User: The target is a surface-adhesin protein E-like domain-containing protein from Nitrosomonadales: MKKLLLILILALMNTNAIAEWTAVKWDHEDGGLTLYVDHATIRKENNRVKMLSLTDFEVIEKNETDLFSSRTQNEFDCEGKKMRQLYYALYSGSMGKGKMEHSNSEHLKWMPVKSGSMEEAMWTIACGKKA

The starting minibinder is: MTEAEKEFKKQMKEKRELRDEFRKIAKKLKKEGKLKPSDAKEGRKLLAKLYYDIKMYYFTGNEQYKTDSPKEVEEFIKSLQ

Predicted complex (target, then binder):
């Protein structure tokens, strides 16, 4: 049920164009984690913006149910330069594939977006700042 | 090896030790007929959160991922004993 719902959500966000995860670069990125955003999921309501992102992790542990990727919905306060995570789902495969091993819908606290961070890269895209 | 890699390896070692301790206690309780399904689920949930926090701290450097997750796992395991 949850897996089907997630697939339906992604399908609804992709109209007649193939909406793909767009890789995002950020300061101090040195490999091992790739950040993606889906521009088609940007939902603006005044100063608040929601957007889906995906983090894809380098394979680290073979002898455990490894968590190779996470899909996250974030909310951004564009004027305040803050963000919070609304939910995440952790997957056993890369790019949101495989088994969903864990999900959490508890909203995290609003946090300042630090310069040079992965979060700043996302905030810049979500809030329509110059890239 | 970078300082971030050293910290990651330290945190992963702690996580593996807690996972193994939880698995040992859970197996013992299951054998004795004392393992509640809710406790098994909670242990797996706390370990998954710990693993996520470790990975996110390693890859992002964001201090919000340095949580009390290891302590939460440890205290939960103790509550099963």
């Amino acid at each position: 049920m949850k897996k089907l719902l997630l697939i339906l959500i992604l399908a609804l966000m992709n109209t007649n164009a193939i909406a793909e995860w767009t890789a995002v670069k950020w300061d101090h990125e040195d490999g091992g984690l790739t950040l993606y955003v889906d521009h088609a999921t940007i939902r603006k309501e005044n100063n608040r913006v929601k957007m889906l992102s995906l983090t894809d992790f380098e394979v680290i542990e073979k002898n455990e149910t490894d968590l190779f990727s996470s899909r996250t919905q974030n909310e951004f306060d564009c004027e305040g330069k803050k963000m919070r995570q609304l939910y995440y789902a952790l997957y056993s495969g890369s790019m949101g594939k495989g088994k969903m091993e864990h999900s959490n819908s508890e909203h995290l606290k609003w946090m300042p977006v630090k310069s040079g961070s992965m979060e700043e890269a996302m905030w810049t895209i979500a809030c329509g700042k110059k890239a | 090896m970078t300082e971030a890699e050293k910290e990651f390896k330290k945190q992963m070692k702690e996580k593996r030790e807690l996972r193994d301790e939880f698995r040992k206690i859970a197996k013992k309780l299951k054998k004795e007929g004392k393992l509640k399904p809710s406790d098994a689920k909670e242990g797996r949930k706390l370990l998954a959160k710990l693993y996520y926090d470790i990975k996110m701290y390693y890859f992002t450097g964001n201090e919000q991922y340095k949580t009390d997750s290891p302590k939460e796992v440890e205290e939960f395991i103790k509550s099963l004993q």

What is the site like?

Advisor: It spans strands, loops and some helix, mixing aromatic and aliphatic side chains with charged ones. All structures and binding outcomes here come from computation, not experiment. The starting design, our current lead, has no reliable placement on the target, so its contacts are unknown.

User: The opening round puts lysine in place of Tyr51 and methionine in place of Tyr52 and Phe59, all in the binder's second helix. Is it a worse binder?

Advisor: Yes, it is predicted to bind worse. It has no reliable placement either, so contacts cannot explain why.

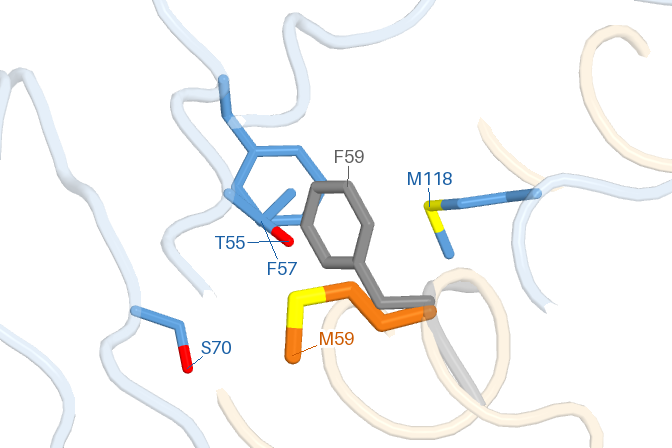
Methionine at 59 near target Phe57 and Met118, with the old binder laid onto the new pose (old side chain gray, new orange, target residues blue). Here and below, any dashes link polar atoms that lie close in one sampled model; some don't hold up in repeat predictions, and the text doesn't count them.

User: Is glycine in place of Asn62, in a binder loop, likely to strengthen binding?

Advisor: No, it is probably neutral, and the binding position stays uncertain.

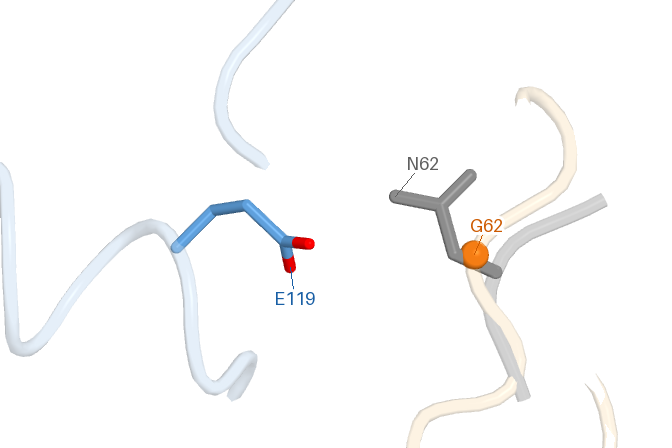
Glycine in place of Asn62, with target Glu119.

User: Is lysine in place of Ala48, in the second helix, an improvement or a regression?

Advisor: Neither; predicted binding is on par, with no dependable interface to interpret.

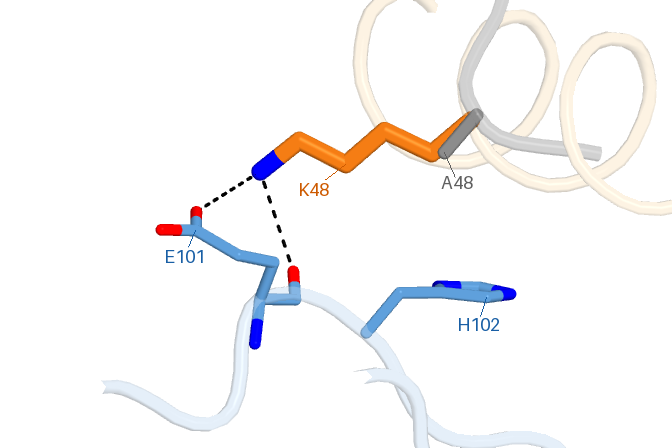
Lysine in place of Ala48, with target Glu101 and His102.

User: Does serine in place of the binder's loop residue Tyr65 make it worse?

Advisor: Yes, predicted binding falls. A large aromatic ring goes, but neither model is trustworthy enough to show what it does.

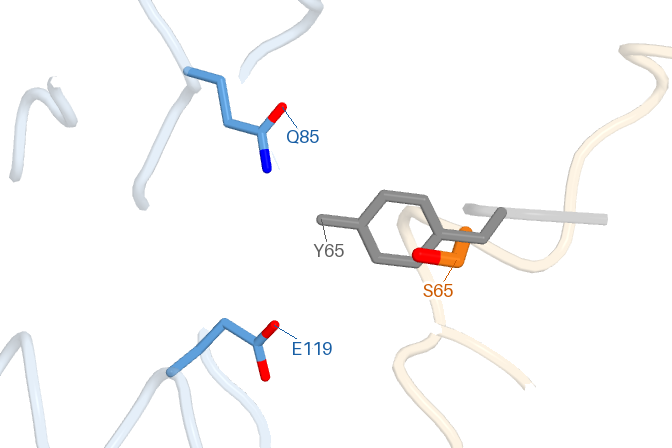
Serine in place of Tyr65, with target Gln85 and Glu119.

User: Are phenylalanine in place of Tyr51, arginine in place of Tyr52 and aspartate in place of Phe59 likely to help?

Advisor: No, together they probably weaken binding. The placement remains unresolved, and no single substitution can be blamed.

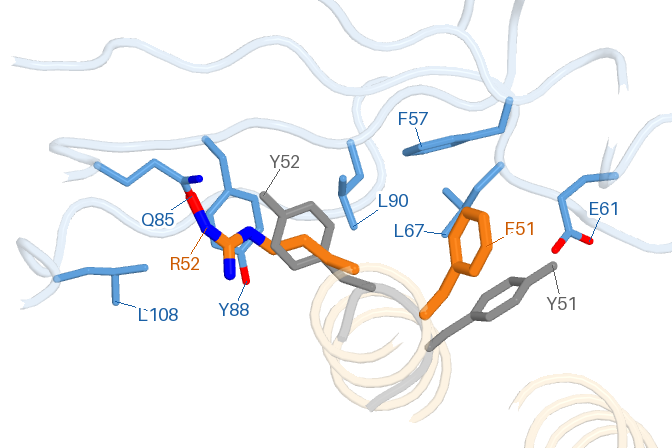
Arginine at 52 and phenylalanine at 51, with target Phe57, Gln85, Tyr88 and Leu90.

User: Is tryptophan in place of Phe8, in the first helix, a gain or a loss?

Advisor: Neither, by prediction. The binder still finds no settled position, and the starting design remains the current lead.

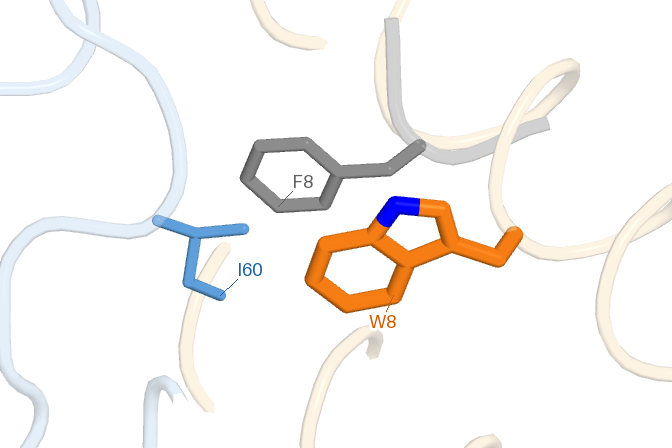
Tryptophan in place of Phe8, with target Ile60.

User: Is binding worse with isoleucine in place of Lys49, in the second helix?

Advisor: No, it is predicted to be far better, and this becomes the current lead. The binder now has a credible placement, with Ile49 against target His102. A branched, nonpolar side chain probably suits that ring better than a flexible, charged one.

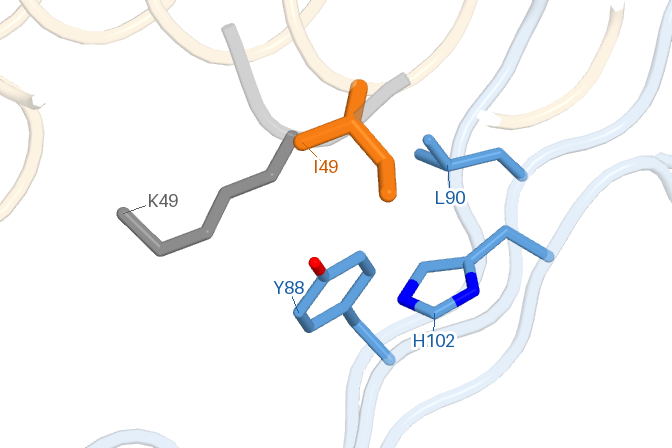
Isoleucine in place of Lys49, with target Tyr88, Leu90 and His102.

User: Binder Tyr51 only grazes target Glu64. Is lysine in its place, alone this time, likely to strengthen binding?

Advisor: Yes, likely, and it is carried forward. Lys51 forms a salt bridge with target Glu64 and lies against target Phe68, which binder Tyr52 now also meets. Binder Arg23 loses its salt bridge to target Asp66, but a positive charge at 51 seems to suit this acidic loop.

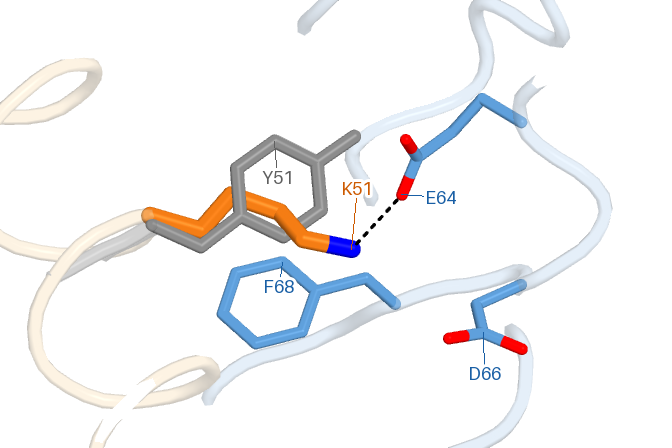
Lysine in place of Tyr51, with target Glu64, Asp66 and Phe68.

User: Arg19, in the binder's first helix, also forms a salt bridge with target Glu64. Is glutamine in its place an improvement or a regression?

Advisor: Neither; it is expected to perform on par, so arginine stays. Gln19 only brushes that glutamate, suggesting this bridge contributes little.

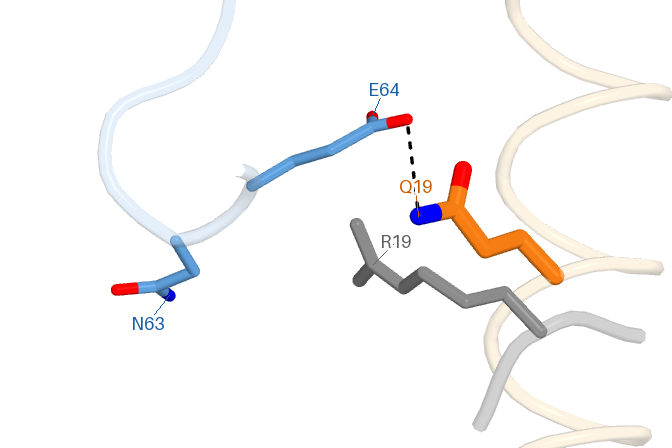
Glutamine in place of Arg19, with target Asn63 and Glu64.

User: The binder's loop residue Gln64 rests against target Leu108 and Lys109, hydrogen bonding to the latter's backbone. Is aspartate in its place worse?

Advisor: Yes, far worse in the prediction. Asp64 makes only glancing contact with target Lys109 and Met111. Being shorter and lacking an amide to donate a hydrogen bond, it probably cannot keep glutamine's hold, even with a lysine nearby.

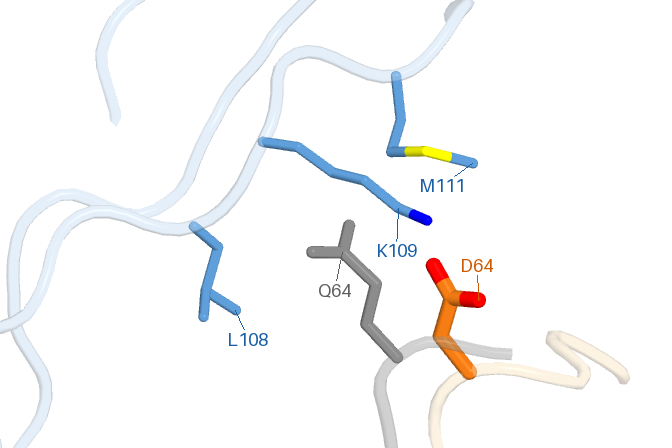
Aspartate in place of Gln64, with target Leu108, Lys109 and Met111.

User: Next come methionine in place of Tyr52, leucine in place of Phe59 and threonine in place of Asn62. Tyr52 contacts target Phe68, Ser70, Tyr88 and Leu90 and hydrogen bonds to Gln85. Phe59 meets target Trp26, Gly32 and Leu33, while Asn62 skims target Met111. Are these substitutions predicted to strengthen binding?

Advisor: No, predicted binding is much weaker, and the binder loses its reliable placement. Removing two well-seated aromatic rings is a plausible cause, though the substitutions cannot be separated.

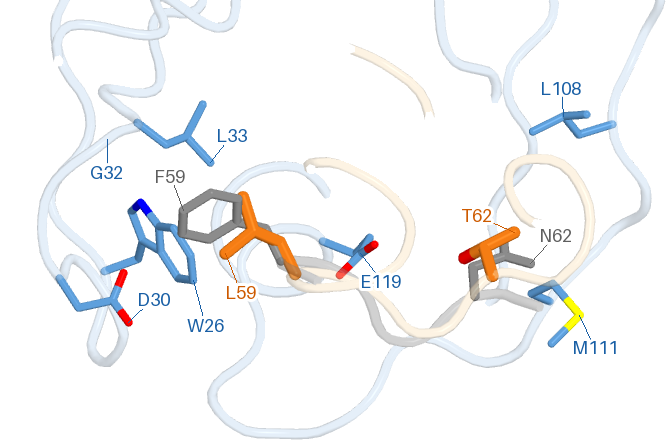
Leucine at 59 and threonine at 62, with the variant laid onto the earlier design's pose near target Trp26, Leu33, Met111 and Glu119.

User: Consider lysine in place of Asp20, alanine in place of Lys55 and tyrosine in place of Phe59. Asp20 has no lasting contact, Lys55 leans on target Phe57, and Phe59 sits as before. Improvement or regression?

Advisor: A predicted improvement, and the new current lead. Lys20 stays clear of the target, and Ala55 still meets target Phe57. Tyr59 nestles among target Trp26, Asp30, Leu33 and Met118, hydrogen bonding to Asp30 and, backbone to backbone, to Met118. Elsewhere, binder Lys15 pairs with target Asp66, while binder Arg19 loses target Glu64. The added hydroxyl may help, but the gain belongs to the whole set.

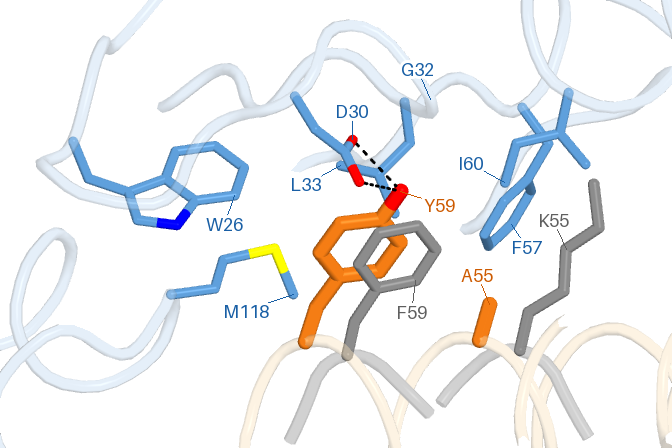
Tyrosine at 59 and alanine at 55, with target Trp26, Asp30, Leu33, Phe57 and Met118.

User: This round has glutamate in place of Arg16, asparagine in place of Arg44, leucine in place of Ile49 and phenylalanine in place of Met56. The arginines form salt bridges with target Glu61 and Glu101 respectively, though Arg44 also lies near the like-charged target Lys99. Ile49 touches target His102, and Met56 touches target Met118. Is it a worse binder?

Advisor: Yes, it is modelled as far worse. Glu16 and Asn44 have no lasting contacts, and Leu49 only grazes the target. Phe56 reaches target Thr55, Phe57 and Met118, but the binder moves and its Gln64 loses target Lys109 and Met111. Lost charge pairs and altered fit could both contribute.

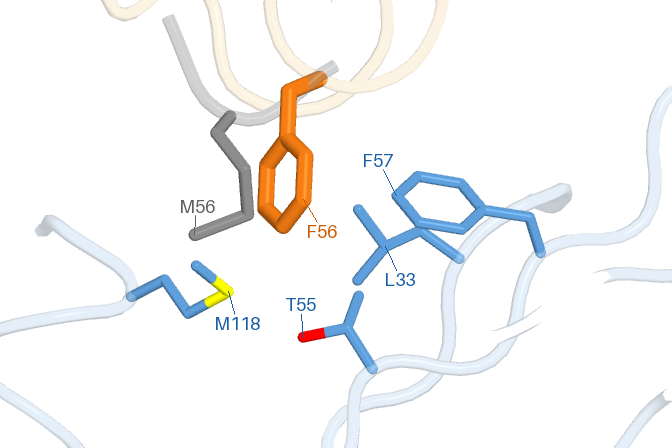
Phenylalanine in place of Met56, with target Leu33, Thr55, Phe57 and Met118.

User: What about tyrosine in place of both Lys15 and Phe22, glutamate in place of Ser38, and alanine in place of Val73 in the third helix? Only Lys15 steadily touches the target, through its salt bridge to Asp66. Is this likely to strengthen binding?

Advisor: Yes, likely, so all four enter the current lead. Tyr15 hydrogen bonds to target Asp66, and binder Arg19 and Lys51 gain salt bridges to it. The other new residues make no steady contact. The rearrangement around that aspartate may explain the gain, but no substitution is isolated.

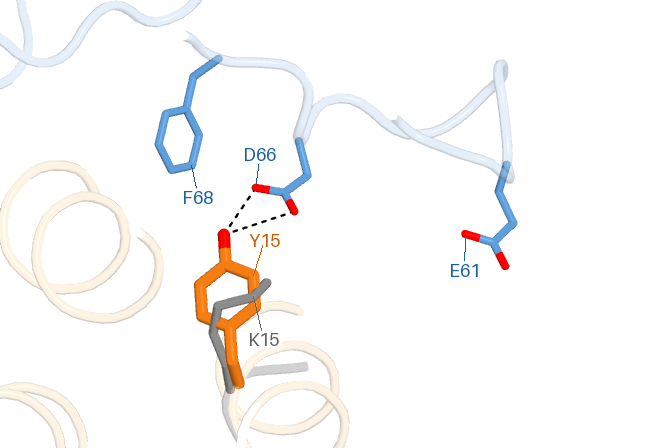
Tyrosine in place of Lys15, with target Glu61, Asp66 and Phe68.

User: Binder Ile49 still rests on target His102. Is arginine in its place an improvement or a regression?

Advisor: A predicted regression, although binder Arg16 gains a salt bridge with target Glu61. Arg49 merely brushes target Tyr88, Leu90 and His102. As with lysine, a long, charged side chain seems a poor match here.

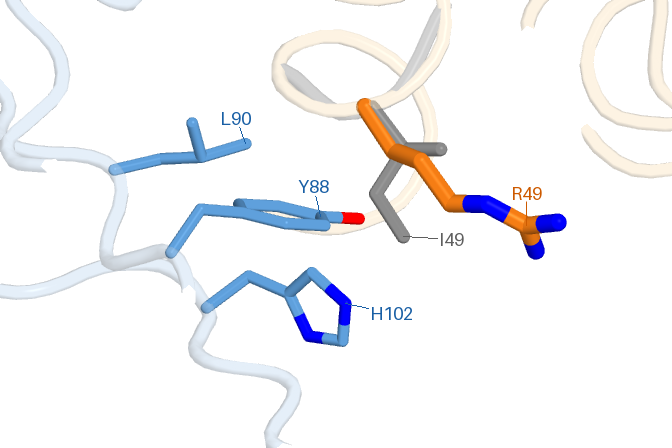
Arginine in place of Ile49, with target Tyr88, Leu90 and His102.

User: Now take lysine in place of Ile49, methionine in place of Leu50, glycine in place of Tyr59 and aspartate in place of Gln64. Leu50 has no steady contact; the others hold the target around His102, Trp26 and Lys109 respectively. Does it bind worse?

Advisor: Yes, far worse by prediction. Lys49, Met50 and Asp64 make no lasting contact, and Gly59 hardly reaches target Trp26 and Leu33. The binder repositions, and its Tyr15 loses the hydrogen bond to target Asp66. Several anchors probably fail together.

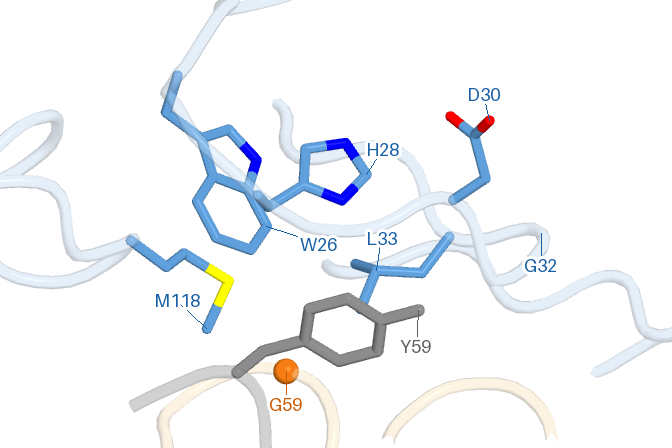
Glycine in place of Tyr59, with target Trp26, Asp30, Leu33 and Met118.

User: Binder Tyr59 lies against target Trp26 and Leu33, with hydrogen bonds to Asp30 and Met118. Is methionine in its place likely to strengthen binding?

Advisor: No, it probably weakens it. Met59 touches target Leu33, Leu35 and Thr55 but makes neither hydrogen bond. Binder Phe8 and Arg16 pick up contacts, while binder Met56 and Asn62 lose target Met118 and Glu119. A nonpolar chain apparently cannot replace the ring and hydroxyl.

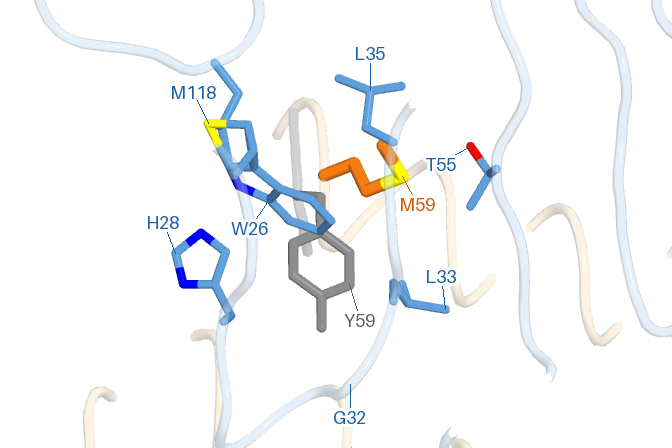
Methionine in place of Tyr59, with target Trp26, Leu33, Leu35, Thr55 and Met118.

User: Which design is best overall?

Advisor: The one from the round introducing Tyr15, Tyr22, Glu38 and Ala73, which also keeps Lys20, Ile49, Lys51, Ala55 and Tyr59. It is predicted to bind far better than the start, with a confidently modelled interface: MTEAEKEFKKQMKEYRELRKEYRKIAKKLKKEGKLKPEDAKEGRKLLAILKYDIAMYYYTGNEQYKTDSPKEAEEFIKSLQ

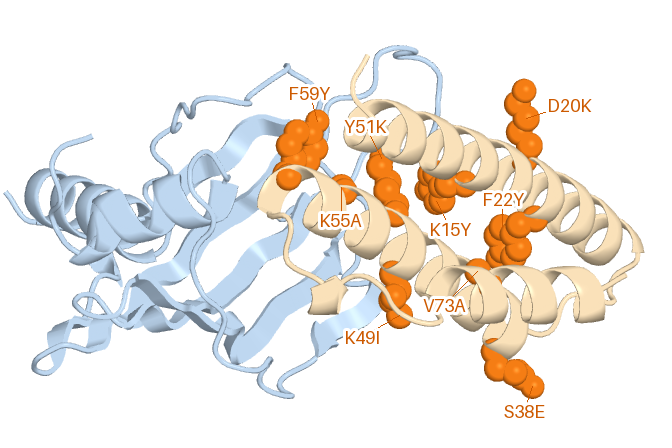
The final complex, with the target pale blue, the binder pale orange and side chains that differ from the start as orange spheres.

User: What does this target want from a binder?

Advisor: The predictions favor a second helix carrying branched, nonpolar isoleucine at 49 against target His102, lysine at 51 facing the target's acidic loop, and tyrosine at 59 beside target Trp26, Asp30 and Met118. They also favor glutamine at binder position 64 to reach the backbone of target Lys109. Each has support from a single substitution.

Less directly, they favor keeping binder Tyr52 over target Tyr88 and Leu90, Tyr65 near target Gln85, and Arg44 paired with target Glu101, with hydrogen bond donors and positive charges around target Asp66. They argue against lysine or arginine at binder position 49, aspartate at 64, and giving up the aromatic rings at 52, 59 and 65.